Biochemist: The target is D,D-heptose 1,7-bisphosphate phosphatase from Burkholderiales, with this sequence: MKAIFLDKDGTLVDDLPYNVEPRRIRLVSGAGAALRLLARLDYRFFVVTNQSGIAHGCFGEDAMGPVADRLADLLFRENLALDGFYYCPHHPLGTIGDYAMVCACRKPSPGMLLKAAHEHDINLRDSWMIGDILHDVEAGNRAGCRTLLIDNGNETEWRLGPRRVPTRMAPDLYAAAVLIASHEEAR

The starting minibinder is: MMTEEEKAERIIVIKRLAARVVEALQNGESVDILDMIKEEETDDEDERWFNRVLLQFIVEKLRELQ

The predicted pose of the binder on its target:
Amino acid sequence: MKAIFLDKDGTLVDDLPYNVEPRRIRLVSGAGAALRLLARLDYRFFVVTNQSGIAHGCFGEDAMGPVADRLADLLFRENLALDGFYYCPHHPLGTIGDYAMVCACRKPSPGMLLKAAHEHDINLRDSWMIGDILHDVEAGNRAGCRTLLIDNGNETEWRLGPRRVPTRMAPDLYAAAVLIASHEEAR
Amino acid sequence: MMTEEEKAERIIVIKRLAARVVEALQNGESVDILDMIKEEETDDEDERWFNRVLLQFIVEKLRELQ
Repeated sequence: MKAIFLDKDGTLVDDLPYNVEPRRIRLVSGAGAALRLLARLDYRFFVVTNQSGIAHGCFGEDAMGPVADRLADLLFRENLALDGFYYCPHHPLGTIGDYAMVCACRKPSPGMLLKAAHEHDINLRDSWMIGDILHDVEAGNRAGCRTLLIDNGNETEWRLGPRRVPTRMAPDLYAAAVLIASHEEAR
Repeated sequence: MMTEEEKAERIIVIKRLAARVVEALQNGESVDILDMIKEEETDDEDERWFNRVLLQFIVEKLRELQ
């Protein structure tokens, strides 16, 4: 199986800081067309998201179920399936003791991608990680994926490194899907 | 805030650096991009602009090599 791993906020859905209200979750412009293009190329879709709001006490882990259900519903309305939803509740500077830690799942660590690959028998070398900050690129590269940076203004630090070079860059998700399709065609 | 002339001069530097980084990566060499970038560092805002443009050139050159 080959996968598209998607960051949530600013990549798949409009970025609303610390939002867990399902009704406020909306797909980014062009997401339906983008993901339908990739589905025709036999990609399956997984969300991998840092949710440090849990570690900071903004909401509980129990908010993640309704968020995942909303994302699955939004994709279903586009005739698409969401095959997995992975989140990291941790932050080393969190205020909630059980989540205030260094972990293996918080991006740029690849733990959520590796877990998804184990659970779903994903071929990581044939898969892509798409995100809008260099932490996403690093997580994908460390997992052994191809990577795509959406340059939409959310990356503000621009701290480069050998694990932070994406395979492609694009201004939005639809452009990202076109570049991935072009990469498949050139194989 | 850089002038257009200063940006043009920095782009020449960026293109040379991107070529060096890509050559090292294609030769299978372990590359510390941060060490290469530090030779060209300026103040913080110019550094962010520099790094973003540098990354764009690195990615495009790697794409051209397939």

Structural biologist: All the structures and binding outcomes we discuss are computed predictions, not measurements.

Biochemist: The first mutant is S30D/R48V. How does it compare with the starting design, our reference?

Structural biologist: The binder's Ser30 is in a loop with no stable target contact, while Arg48 on helix 3 grazes the target's Thr156, Glu157 and Trp158. The pair is predicted to be beneficial, and this mutant becomes the reference. Asp30 makes no lasting contact either, but Val48 rests against target Trp158. A compact hydrophobic group may suit that ring, though neither substitution is tested alone.

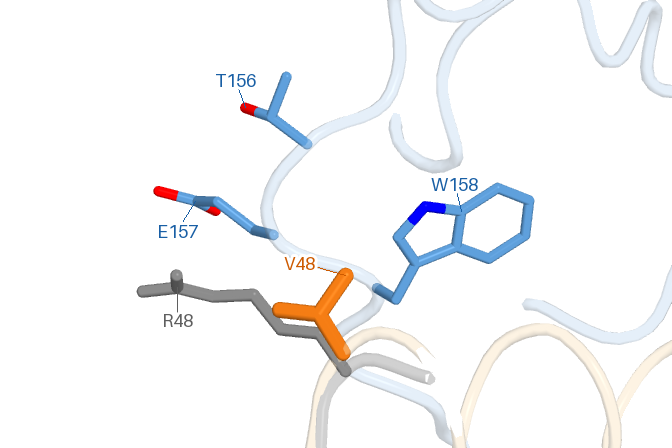
R48V beside target Thr156, Glu157 and Trp158, with the old side chain gray, the new one orange and target residues blue. Only one of the repeated predictions is pictured each time, with dashes for its possible hydrogen bonds; the description keeps to bonds found in a majority of the models.

Biochemist: What about I33R/L62F?

Structural biologist: Ile33 on binder helix 2 lies against the target's Leu160, Gly161 and Pro162, and Leu62 on helix 3 just reaches target Val165. The calculation disfavors the mutant, so the reference stands. Phe62 meets Val165, but Arg33 has no consistent partner. Losing a nonpolar contact with the target loop plausibly outweighs anything the phenylalanine adds.

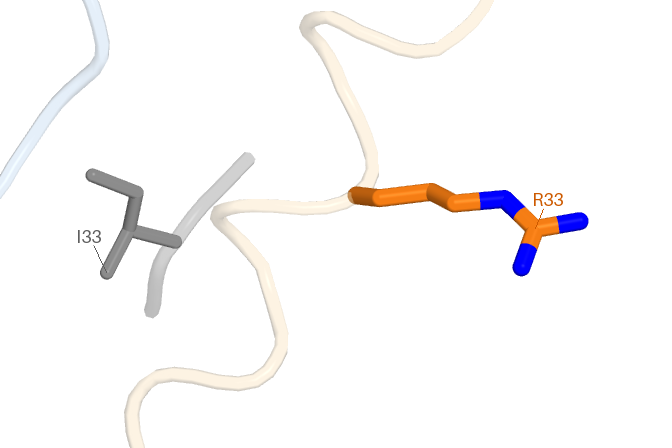
I33R, with the old binder laid onto the new pose and no target residue near enough to draw.

Biochemist: And I37L/L55K?

Structural biologist: Ile37 on binder helix 2 touches target Leu160. Leu55 on helix 3 nestles among the target's Trp158, Leu160, Val165, Pro166 and Met169. This mutant is far inferior by the score and is dropped. The binder sits differently, with Leu37 on Trp158, and Lys55 touching Trp158 and Met169 while forming a salt bridge to target Asp151. A charge probably fits poorly in the hydrophobic patch that leucine occupies, although both substitutions could contribute.

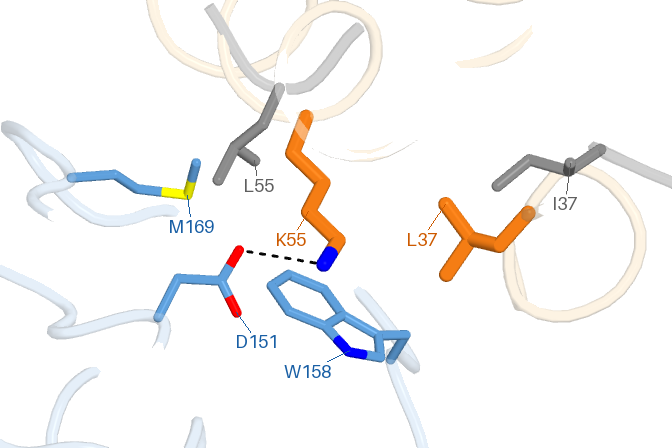
I37L/L55K with target Asp151, Trp158 and Met169, the old binder laid onto the new pose.

Biochemist: How does L34I/R52N fare?

Structural biologist: Leu34 on binder helix 2 brushes the target's Arg159 and Leu160. Arg52 on helix 3 forms a salt bridge with target Asp151 and leans on Trp158. The pair is predicted to be strongly deleterious, and we keep the reference. The binder cannot be placed reliably, so its new contacts are unknown. Asparagine is short and uncharged, which makes loss of the salt bridge a reasonable suspect.

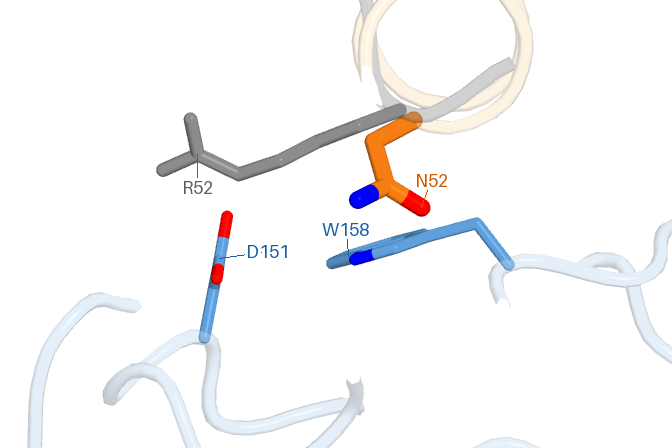
R52N with target Asp151 and Trp158, the mutant laid onto the earlier design's pose.

Biochemist: What happens with R52Q/L55R?

Structural biologist: In the reference, binder Arg52 pairs with target Asp151, and binder Leu55 fills the hydrophobic patch beside target Trp158. The calculation heavily disfavors this mutant, and it is set aside. No trustworthy binding arrangement emerges. It removes one charge from an acidic partner and puts another among nonpolar groups, and either could be costly.

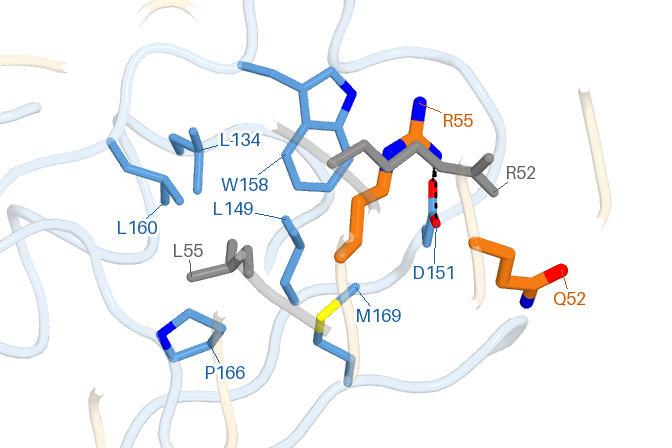
R52Q/L55R amid target residues including Asp151, Trp158, Leu160 and Met169.

Biochemist: What about R52M/R63F?

Structural biologist: Binder Arg52 engages the target's Asp151 and Trp158, while Arg63, farther along helix 3, lies against target Arg168 despite their like charges. By the score the mutant is much inferior, so neither substitution stays. Met52 touches both old partners without a salt bridge, and Phe63 contacts the target's Arg168 and His183. Elsewhere, binder Asn51 loses its hydrogen bond to the Trp158 backbone, and binder Leu54 leaves target Leu160. Nonpolar contact at position 52 may be no substitute for charge.

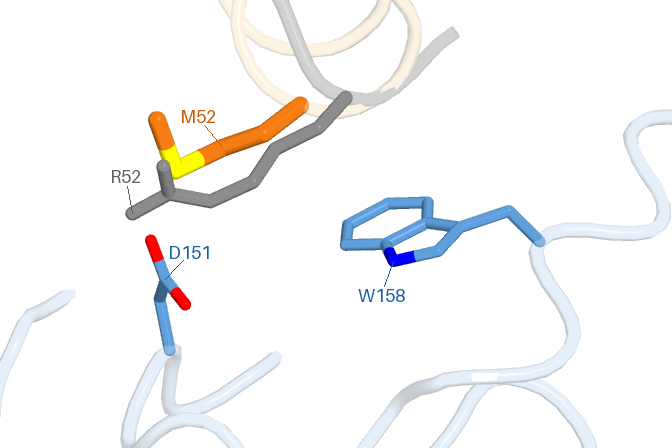
R52M beside target Asp151 and Trp158.

Biochemist: And R52D on its own?

Structural biologist: This replaces only the binder arginine that bridges to target Asp151 and rests on Trp158. It is predicted to be severely deleterious, leaving the reference unchanged. The model finds no dependable placement for the binder. Aspartate would face another acid and lacks arginine's long contact with the ring, which likely explains the result. Here position 52 alone is enough for a large loss.

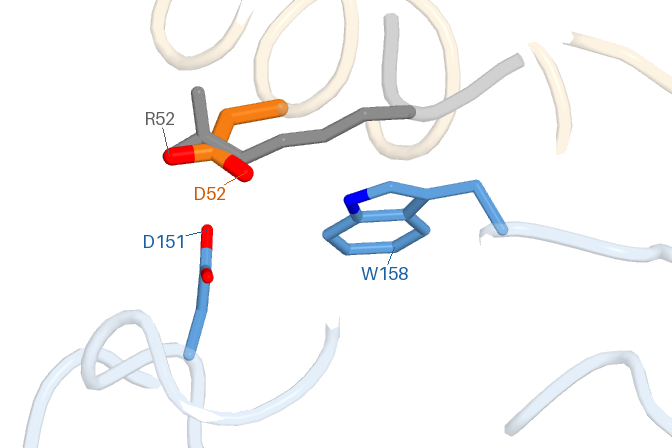
R52D beside target Asp151 and Trp158.

Biochemist: How about L55R/R63I?

Structural biologist: Binder Leu55 occupies the hydrophobic patch, and binder Arg63 adjoins target Arg168. The pair is strongly disfavored by the calculation and is not kept. In an altered pose, Arg55 forms a salt bridge with target Asp151 and retains only Trp158 from the patch, while Ile63 meets the target's Pro166, Thr167 and Arg168. As with lysine, a new ion pair seems not to repay the lost hydrophobic contacts.

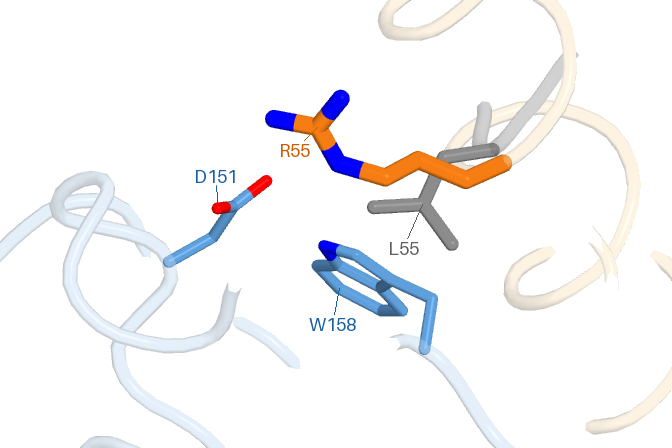
L55R with target Asp151 and Trp158, the old binder laid onto the new pose.

Biochemist: What does I58V do?

Structural biologist: Ile58 on binder helix 3 sits against target Val165. The substitution is predicted to be neutral, so isoleucine stays. Valine, one carbon smaller, only skims Val165, suggesting that some of this contact is dispensable.

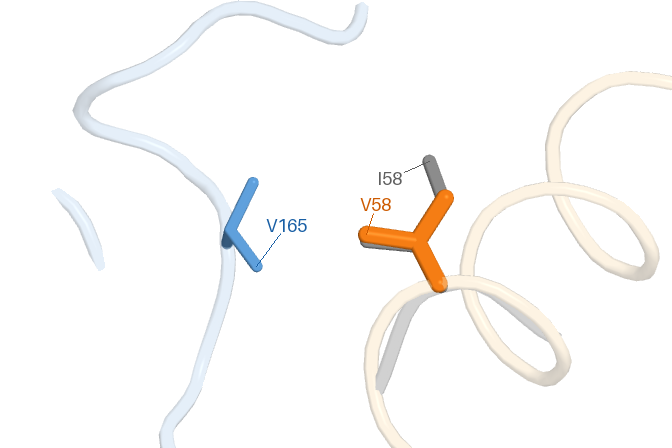
I58V next to target Val165.

Biochemist: And L55F?

Structural biologist: Binder Leu55 contacts the target's Trp158, Leu160, Val165, Pro166 and Met169. Phenylalanine is far inferior by the score, and leucine remains. The ring reaches the target's Leu134 and Arg159 but gives up Val165 and Met169. Binder Val48 also comes off Trp158, and binder Asn51 off Leu160. Hydrophobicity is apparently not sufficient here, since the larger, flat side chain seems to disturb its neighbors' fit.

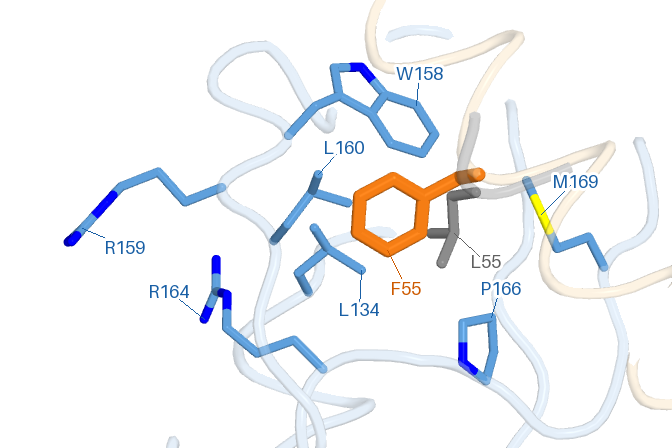
L55F among target residues including Leu134, Trp158, Arg159, Leu160 and Pro166.

Biochemist: How does I58L compare?

Structural biologist: Again the binder's isoleucine starts against target Val165. The calculation disfavors leucine, so the reference holds. Leu58 still touches Val165, and the contacts do not explain the difference. Since valine is tolerated, branching at the beta carbon may matter.

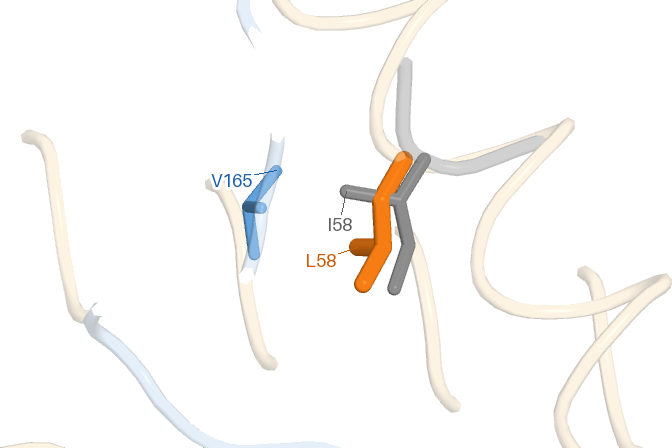
I58L next to target Val165.

Biochemist: What about L34Q?

Structural biologist: Binder Leu34 has only glancing contact with the target's Arg159 and Leu160. Glutamine is superior by the score and joins S30D/R48V in the new reference. Gln34 lies along Arg159 and hydrogen bonds to the backbone of Leu160. Its amide probably helps by satisfying a polar group on the loop, which leucine's side chain cannot do.

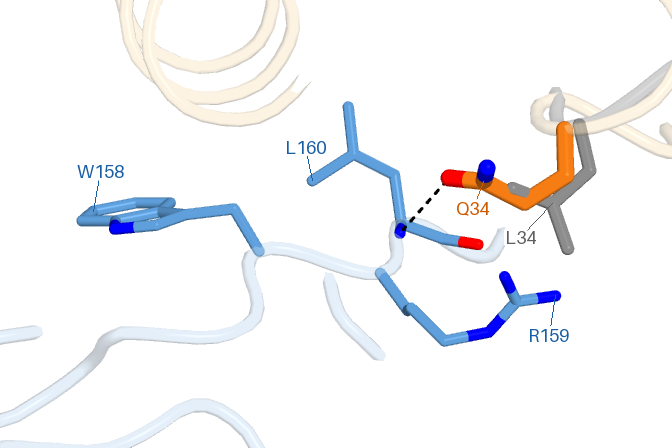
L34Q with target Trp158, Arg159 and Leu160.

Biochemist: What happens with E41G/V48Y?

Structural biologist: Glu41, in a binder loop, has no persistent target partner, and binder Val48 rests on target Trp158. The pair is predicted to be neutral and is not carried forward. Gly41 is similarly unengaged, while Tyr48 touches target Thr156 as well as Trp158. Position 48 appears to have room for a ring, with no net gain in this combination.

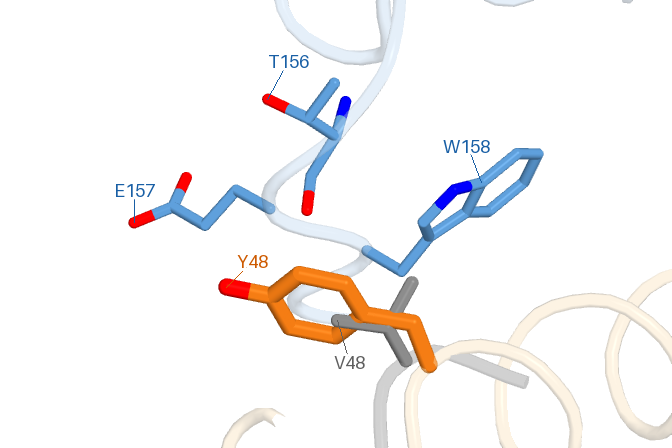
V48Y with target Thr156, Glu157 and Trp158.

Biochemist: And V53T?

Structural biologist: Val53 is on binder helix 3 but makes no sustained contact with the target. The calculation neither favors nor disfavors threonine, so valine is retained. Thr53 also stays out of the interface, presumably why a swap of similar size matters little.

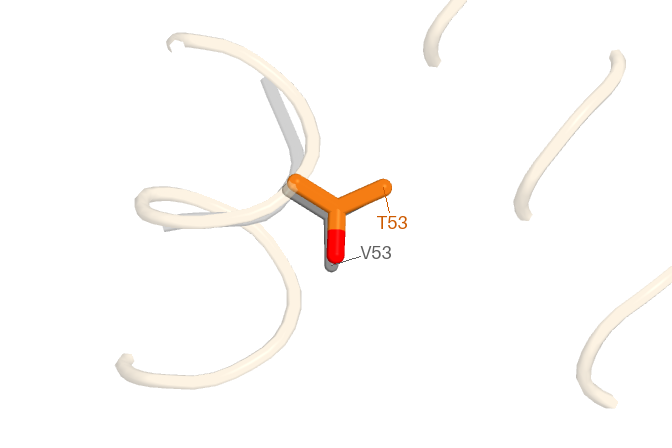
V53T, with no target residue close enough to draw.

Biochemist: How does R63M fare?

Structural biologist: Binder Arg63 touches target Arg168, bringing two positive charges together. Methionine is about equal by the score, and the reference keeps arginine. Met63 preserves the contact without the charge, so any repulsion there seems to cost little.

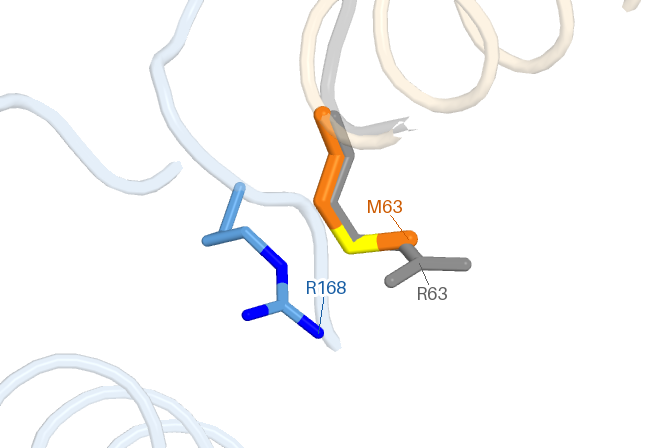
R63M beside target Arg168.

Biochemist: What does I33L do?

Structural biologist: In the current reference, binder Ile33 lies against the target's Leu160 and Gly161. The substitution is predicted to be deleterious and is dropped. Leu33 touches the same residues, so the contacts offer no explanation. Isoleucine's shape may simply suit this spot better.

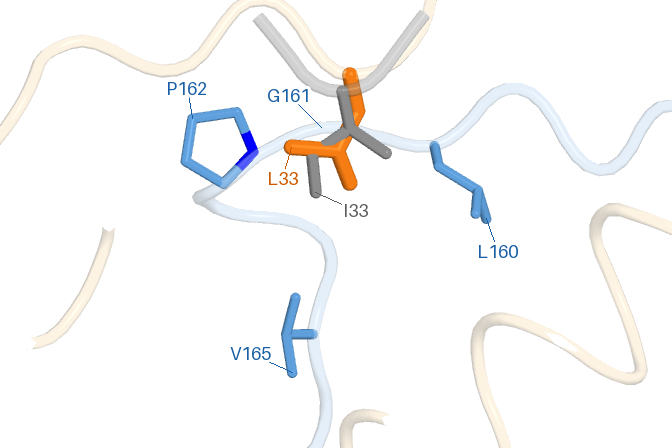
I33L with target Leu160, Gly161, Pro162 and Val165.

Biochemist: Which design is best overall?

Structural biologist: It is S30D/L34Q/R48V, far superior to the start by the score and with a confidently predicted interface: MMTEEEKAERIIVIKRLAARVVEALQNGEDVDIQDMIKEEETDDEDEVWFNRVLLQFIVEKLRELQ

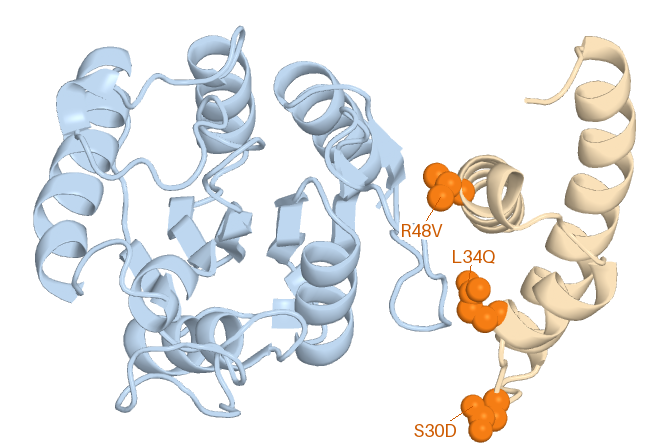
The final complex, with the target pale blue, the binder pale orange and the S30D/L34Q/R48V side chains as orange spheres.

Biochemist: So what does this target want from a binder?

Structural biologist: The predictions favor an interface carried by binder helix 3. They prefer arginine at 52, reaching target Asp151 while lying on Trp158, and leucine at 55, fitting among the target's Trp158, Leu160, Val165, Pro166 and Met169. Around them, binder Asn51 hydrogen bonds to the target backbone, and binder Leu54, Gln56 and Val59 extend the contact, though none of these is varied.

On helix 2, they favor isoleucine at 33 and glutamine at 34, whose amide can bond to the target loop's backbone. Binder position 48 accommodates valine or tyrosine against Trp158, position 58 takes beta-branched isoleucine or valine, and 63 accepts arginine or methionine.

They argue against removing or reversing the charge at 52, and against a positive charge or an aromatic ring at 55, although only R52D and L55F isolate those positions. Even leucine in place of isoleucine is disfavored at 33 and 58, so side-chain shape appears to matter alongside hydrophobicity.